A phenylalanine sits on a loop of a GNAT family acetyltransferase from Succinatimonas, its aromatic ring flanked in the sequence by a lysine and a threonine. It belongs to a broad site of aromatic and charged side chains, the target for a series of variants of a 94-residue minibinder. All the structures and binding outcomes described here were computed, and none was measured in an experiment.

Target sequence: MIEIVDVTDNDLVDMARIESASIVHESRSDGYAPSIEELISLWGNRFLFKSHKAYLLKENGAAKGMMGMQLPLKKGIITALYIDPQFFRMGYGKLLVAKAEQVVVANGGNSLVVEVQKHNFRAQEFYKRLQFVETKVKFTHLIELKKELV

Starting binder sequence: VDIDEYSPEEAIFLLREELADLKVALRKAQEGLLPGWTDETKDEFLRQIDKYLSSVIENYESGRLPALTPEDAERFKAFRAKVREVQRERAAAR

This is the structural model for those sequences.
Amino acid sequence: MIEIVDVTDNDLVDMARIESASIVHESRSDGYAPSIEELISLWGNRFLFKSHKAYLLKENGAAKGMMGMQLPLKKGIITALYIDPQFFRMGYGKLLVAKAEQVVVANGGNSLVVEVQKHNFRAQEFYKRLQFVETKVKFTHLIELKKELV
Amino acid sequence: VDIDEYSPEEAIFLLREELADLKVALRKAQEGLLPGWTDETKDEFLRQIDKYLSSVIENYESGRLPALTPEDAERFKAFRAKVREVQRERAAAR
């Protein structure tokens, strides 16, 4: 059974573990991956603001993916989307994006944006297959992708 | 960060996060850890960072960021000075 649940304080360790493992796996240890403790602190500080939300994908009670987002006026921003590397290519990323879309629509918003590294072609392809469209390049190394939701 | 979309306190939190991210990106650019970057791309990156930092400083000085502390403002100013130092060093090397 697959469930996508709101992150609570008790879930911060699992969320941070998945994020840390995915960053290390993707970056090949370029020395800029935050520690689990740094990620717990980061998310704890973000949750001081009601516009920040985070979710865990659980399959049979086991956390296998995470998504973080912000909800500024009339839009949503995916700030993190990570799958535990052991469970890549099982469609979990698509389910987490669908959750982000549902949250934005329920909040009265009509668009969802994400920033990806210009050289991360896999992530760009993933979002483009989900109907996100490139809108701009930021600081020469980040691409903004946007999806209109109605 | 569009400061009009957030409370003053949240806008400052997000600006602090963005400053930290740009510092990491600059370090990666200087260490050659951003593959495919040309001299032109590095120069454009520095120009875009300077423009961003100048906008934050102008908003602070005009009173549009009331929750930004003077200590925060000095951090933004210090990083802009670092960016401009890097720009000068690159221009001198040509």

That phenylalanine was the target's Phe139, and in the starting model the binder's first two helices gathered around it with Leu22, Phe45, Gln48 and Tyr52. Helix 1 also stretched across the site, meeting the target's Phe49 and Arg46 near its beginning and Asp30 and Tyr32 near its end. Each trial made one substitution in the working design, the best binder up to that point, and was judged against it.

The first trial, E44V in helix 2, gave a much lower predicted affinity. The binder's Glu44 had rested against the target's Thr140, and with valine there the binder could not be placed reliably. Valine is short, branched and less comfortable in a helix, so the cost may have come from the binder's own structure as much as from the contact.

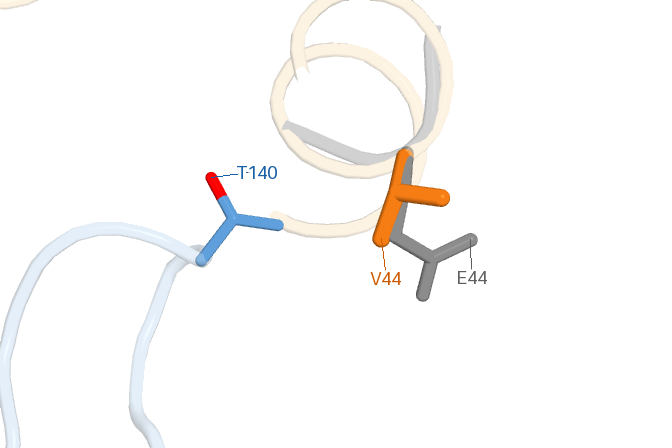
E44V beside target Thr140, with the variant laid onto the earlier design's pose, the old side chain in gray, the new one in orange and the target in blue. Only one of the repeated predictions is pictured each time, with dashes for its possible hydrogen bonds; the discussion ignores those that don't recur across predictions.

L22K, in helix 1, had a negative predicted effect. The binder's Leu22 lay against the target's Phe139, and lysine still reached that ring. Lysine's carbon chain can supply some packing, but its charged tip probably made it a poorer neighbor for an aromatic surface.

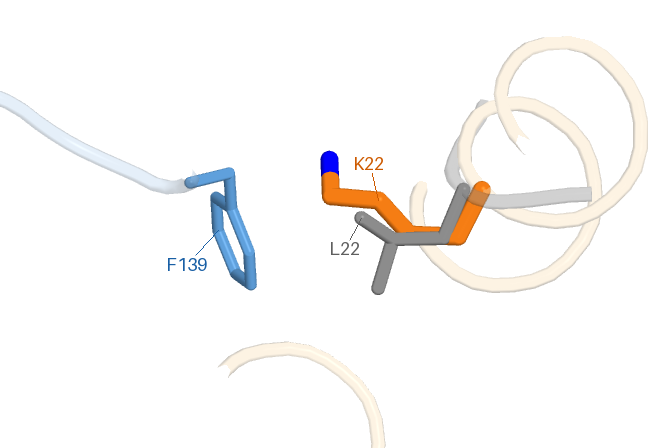
L22K next to the target's Phe139.

With E5Y, in the binder's opening loop, predicted affinity was far lower. Glu5 had formed a salt bridge, a pairing of opposite charges, with the target's Lys75, and the variant had no dependable binding arrangement. Neutral tyrosine cannot replace that pairing, which may have helped hold this end of the binder in position.

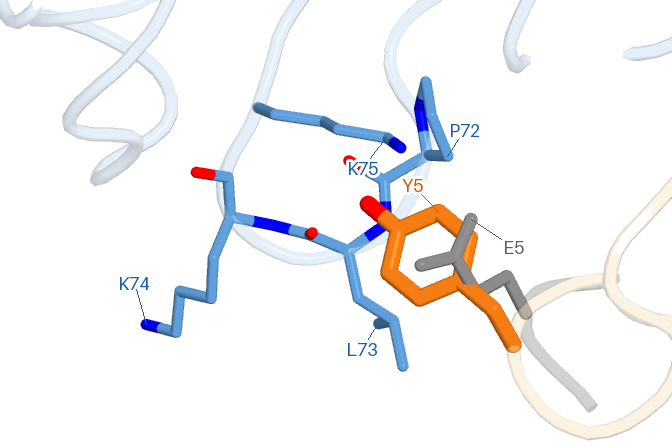
E5Y overlaid on the earlier design's pose, with target Pro72, Leu73, Lys74 and Lys75.

E31R, at the end of helix 1, left predicted affinity about unchanged. The binder's Glu31 had made a hydrogen bond to the target's Tyr32, whereas arginine found no lasting partner. The binder's Val24, Arg27 and Lys28 also lost their packing against that ring, which suggests that this edge of the interface could loosen at little cost. The working design kept its glutamate.

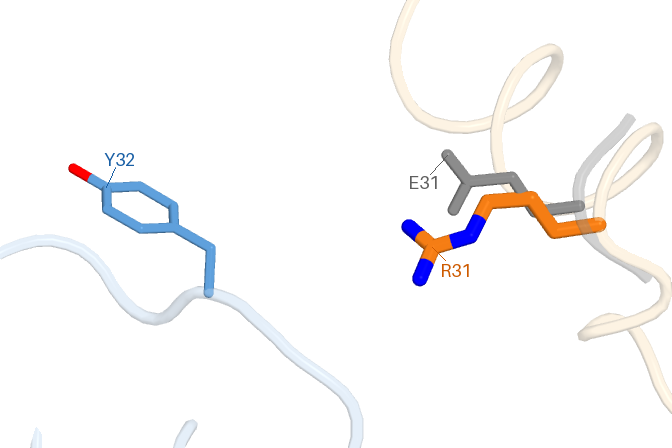
E31R alongside the target's Tyr32.

The predicted effect of E9M, early in helix 1, was strongly negative. The binder's Glu9 had only grazed the target's Phe49, yet the methionine variant could not be docked with any certainty. So slight a contact does not explain so large a loss.

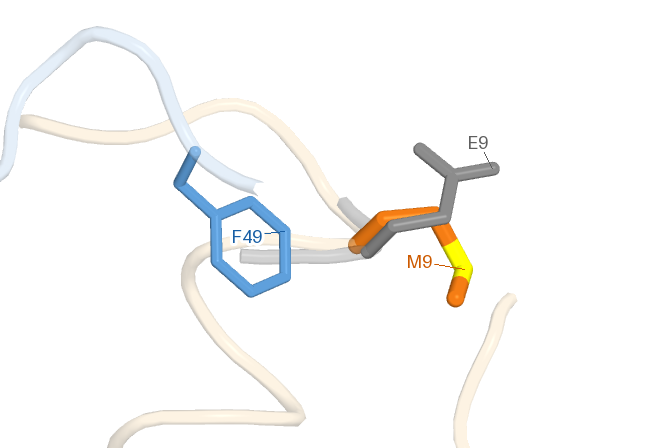
E9M and target Phe49, with the variant superimposed on the earlier design's pose.

L34Y, in the loop between the binder's first two helices, made predicted affinity much higher. Leu34 had no consistent contact with the target, but tyrosine settled against the target's His119 and His141. The binder's Ala25 also came against His141, while its Glu44 lost contact with the target's Thr140. A broad, flat ring is a natural partner for histidine rings, and it probably turned an idle loop position into an anchor. Tyr34 was carried forward in the working design.

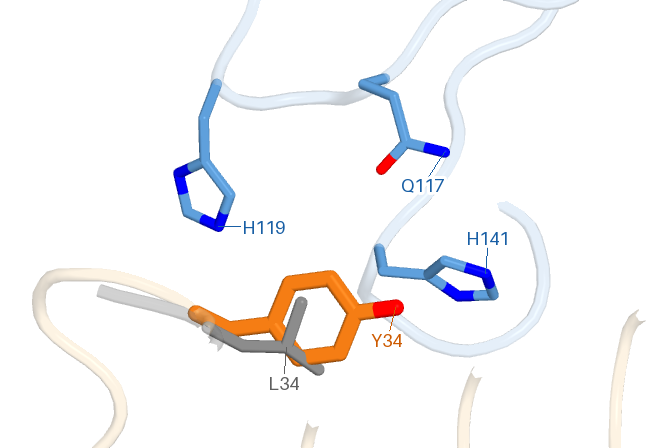
L34Y among the target's Gln117, His119 and His141.

E18R reversed a charge in helix 1, and its predicted effect was positive. The binder's Glu18 had formed a salt bridge with the target's Lys138. Arginine paired with the target's Glu115 instead and lay against Phe139, though it also brought a positive charge close to Lys138, and the binder's Phe45 lost its own contact with Phe139. The new pairing and packing apparently outweighed those costs. The working design now carried both Arg18 and Tyr34.

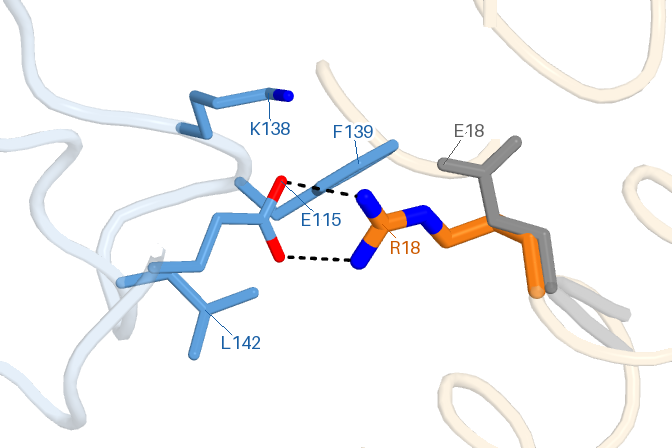
E18R with target Glu115, Lys138, Phe139 and Leu142.

Predicted affinity was lower with L14F, also in helix 1. The binder's Leu14 had only brushed the target's Gln70. Phenylalanine pressed against both Gln70 and His52 of the target, and the binder's Phe13 reached His52 as well. These added contacts do not account for the decline, and they show that touching more of a target need not improve a design.

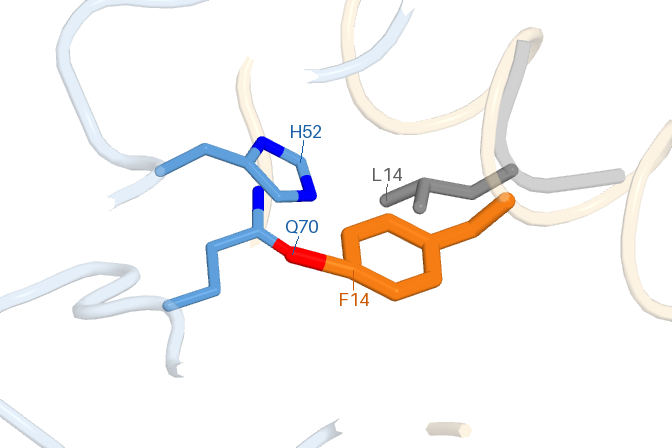
L14F near the target's His52 and Gln70.

L22D had a large negative predicted effect. Aspartate lost the contact that the binder's Leu22 had made with the target's Phe139, and the binder's Arg18 came away from Glu115, Lys138 and Phe139. New hydrogen bonds from the binder's Gln48 to the target's Thr140 did not make up the difference. Since charges of both signs fared poorly at position 22, this spot probably called for a nonpolar side chain.

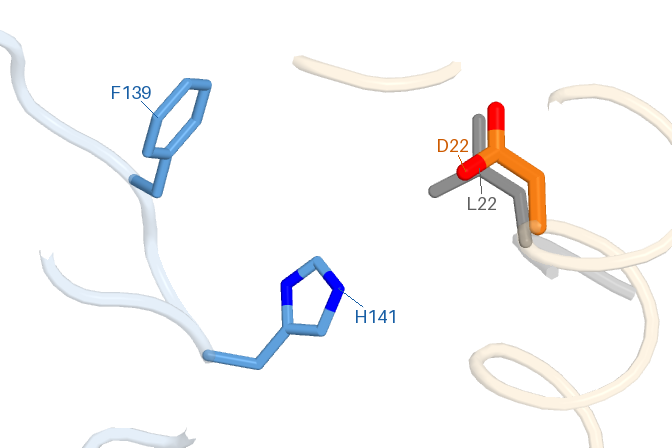
L22D with the target's Phe139 and His141.

After R18Y, predicted affinity was far lower. The binder's Arg18 had combined a salt bridge to the target's Glu115 with packing against Phe139, and the tyrosine variant yielded no trustworthy model of the complex. A ring might seem a good match for Phe139, but it lacks both the charge and the flexibility of arginine, and either could have mattered.

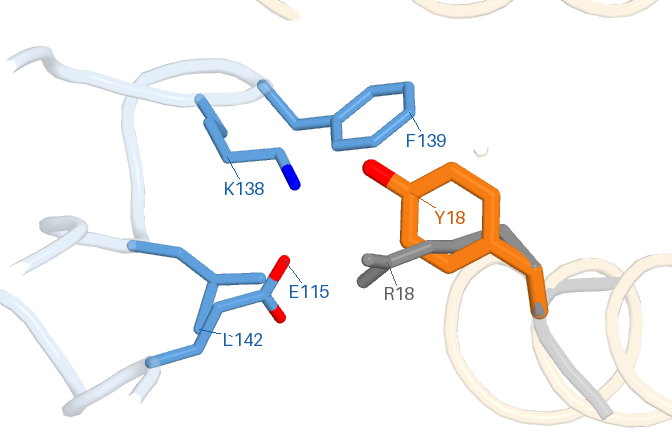
R18Y placed on the earlier design's pose, beside target Glu115, Lys138, Phe139 and Leu142.

E17Q, in helix 1, came out with lower predicted affinity. The binder's Glu17 had formed a salt bridge with the target's Arg46, while glutamine made only glancing contact with it. The two binder side chains are nearly the same size and shape, so the comparison points to the negative charge as the useful feature.

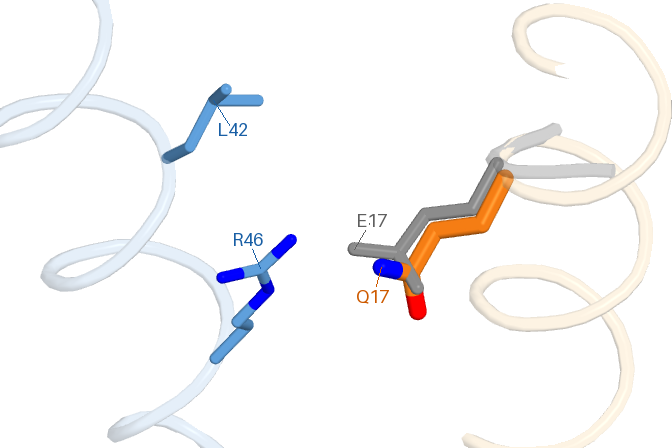
E17Q beside the target's Leu42 and Arg46.

For Y6L, in the opening loop, the predicted effect was sharply negative. Leucine still rested on the target's Pro72, as the binder's Tyr6 had, but the hydrogen bond from the binder's Glu10 to the target's Ser51 disappeared. Elsewhere, the binder's Gln48 gained hydrogen bonds to the target backbone at Phe139 and Thr140. Aromatic rings fit well against proline, and the smaller leucine may have let the binder shift into a less favorable position.

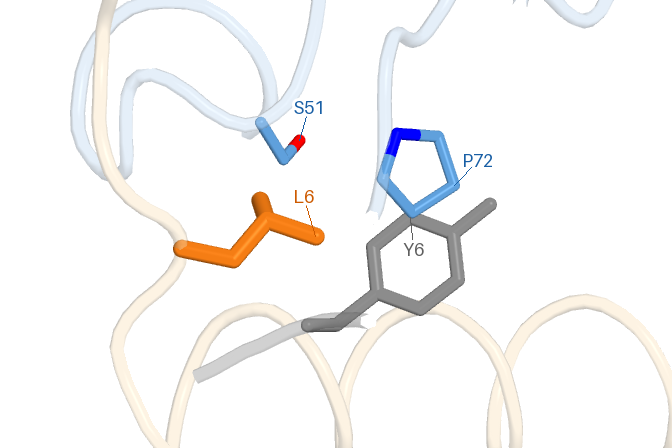
Y6L with target Ser51 and Pro72, the old binder laid onto the new pose.

E17Y left predicted affinity much lower. The salt bridge from the binder's Glu17 to the target's Arg46 gave way to a marginal contact. Tyrosine can stack against arginine, but no such partnership formed here. Like glutamine it removed the charge, and its extra bulk may explain the greater penalty.

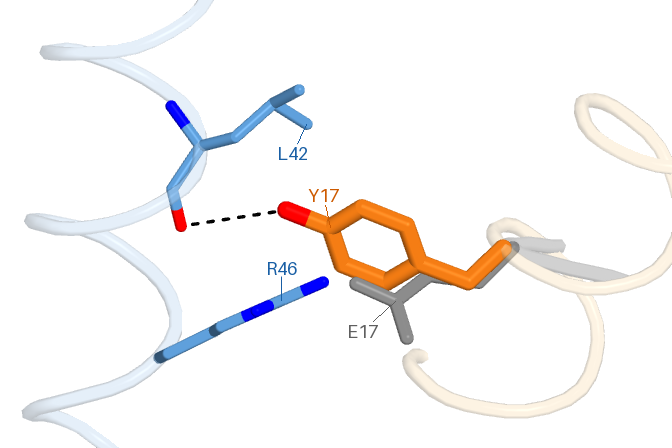
E17Y next to target Leu42 and Arg46.

The substitution E9L was strongly negative in its predicted effect. Leucine made fuller contact with the target's Phe49 than the binder's Glu9 had, while far along the helix the binder's Lys28 lost its salt bridge to the target's Asp30. Both nonpolar replacements at position 9 fared badly, so glutamate may have contributed through overall charge or by stabilizing the start of the helix. The local contacts leave the reason open.

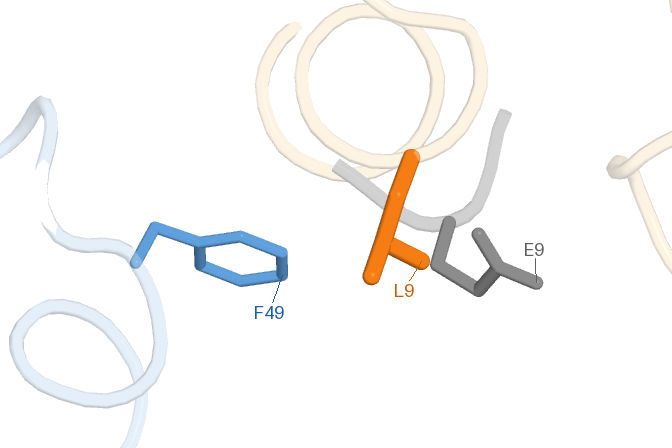
E9L beside the target's Phe49.

Predicted affinity was much lower for R18W. Tryptophan removed the charge that had paired with the target's Glu115, and the binder's placement became uncertain. Together with the tyrosine result, this suggests that a large, rigid ring was a poor fit for the space by the target's Glu115 and Phe139.

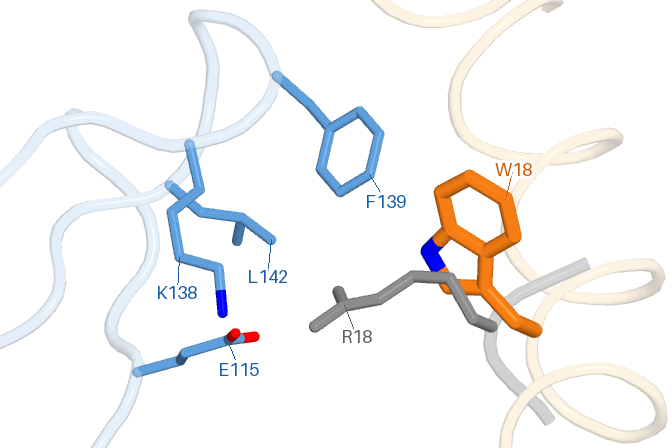
R18W superimposed on the earlier design's pose, with target Glu115, Lys138, Phe139 and Leu142.

R18M had a negative predicted effect. Methionine could not keep arginine's salt bridge to the target's Glu115, and it only skimmed Phe139. The loss was smaller than with either aromatic residue, which fits a position that accommodated slender, flexible side chains and did best when one ended in a positive charge.

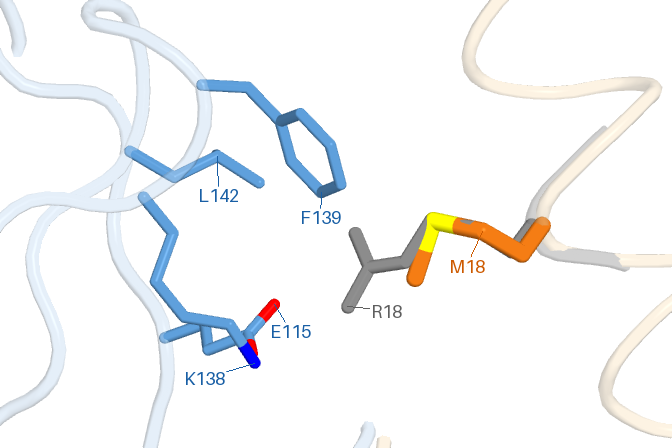
R18M among the target's Glu115, Lys138, Phe139 and Leu142.

W37I, in the loop following helix 1, gave a far lower predicted affinity. The binder's Trp37 had covered the target's Thr140 and His141, and with isoleucine no convincing bound arrangement emerged. A compact, branched side chain probably could not span the surface that tryptophan's double ring had occupied.

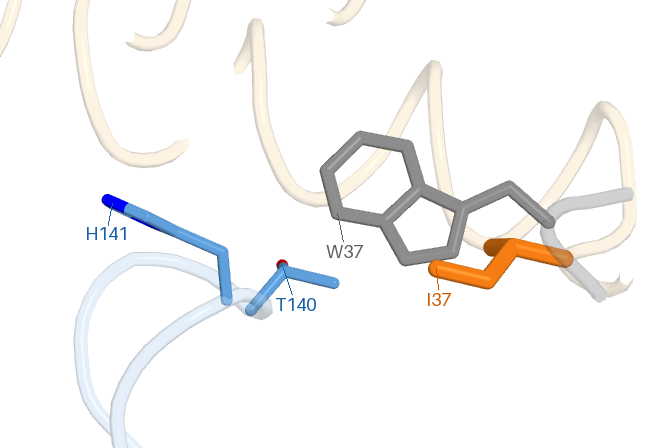
W37I overlaid on the earlier design's pose, with target Thr140 and His141.

The best design overall was the starting binder with L34Y and E18R. Its predicted affinity was much higher than that of the start, and its interface was modelled with confidence.

Final binder sequence: VDIDEYSPEEAIFLLRERLADLKVALRKAQEGLYPGWTDETKDEFLRQIDKYLSSVIENYESGRLPALTPEDAERFKAFRAKVREVQRERAAAR

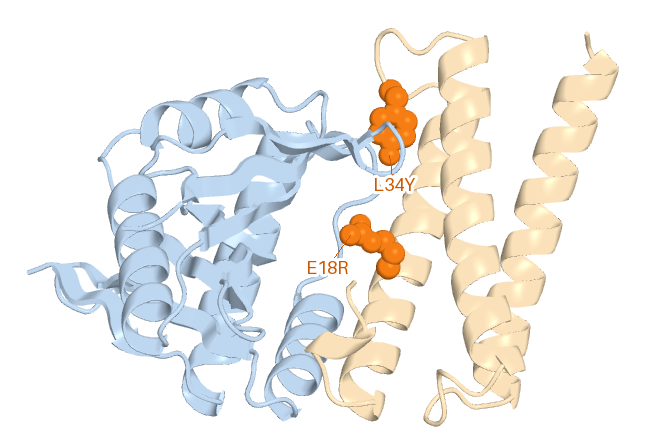
The whole final complex, with the target in pale blue, the binder in pale orange and the side chains changed by E18R and L34Y as orange spheres.

Against this target, the predictions favored aromatic side chains in the binder's loops: Tyr34 against the target's His119 and His141, Trp37 over Thr140 and His141, and Tyr6 on Pro72. At the target's Phe139 they favored a nonpolar leucine at binder position 22 and a long, positive arginine at position 18, which could also reach the target's Glu115. They preferred glutamate at binder positions 5 and 17, opposite the target's Lys75 and Arg46. The binder's Glu9 and Glu44 were also better left in place, for less clear reasons, while position 31 tolerated a charge reversal.

The changes to avoid, by the same predictions, were a charge at binder position 22, neutral replacements for the salt bridges at 5, 17 and 18, bulky rings at 14, 17 or 18, and smaller aliphatic side chains at 6 or 37. An added ring paid off at the loop position facing the target's histidines, while opposite these charged target residues, a complementary charge was the better choice.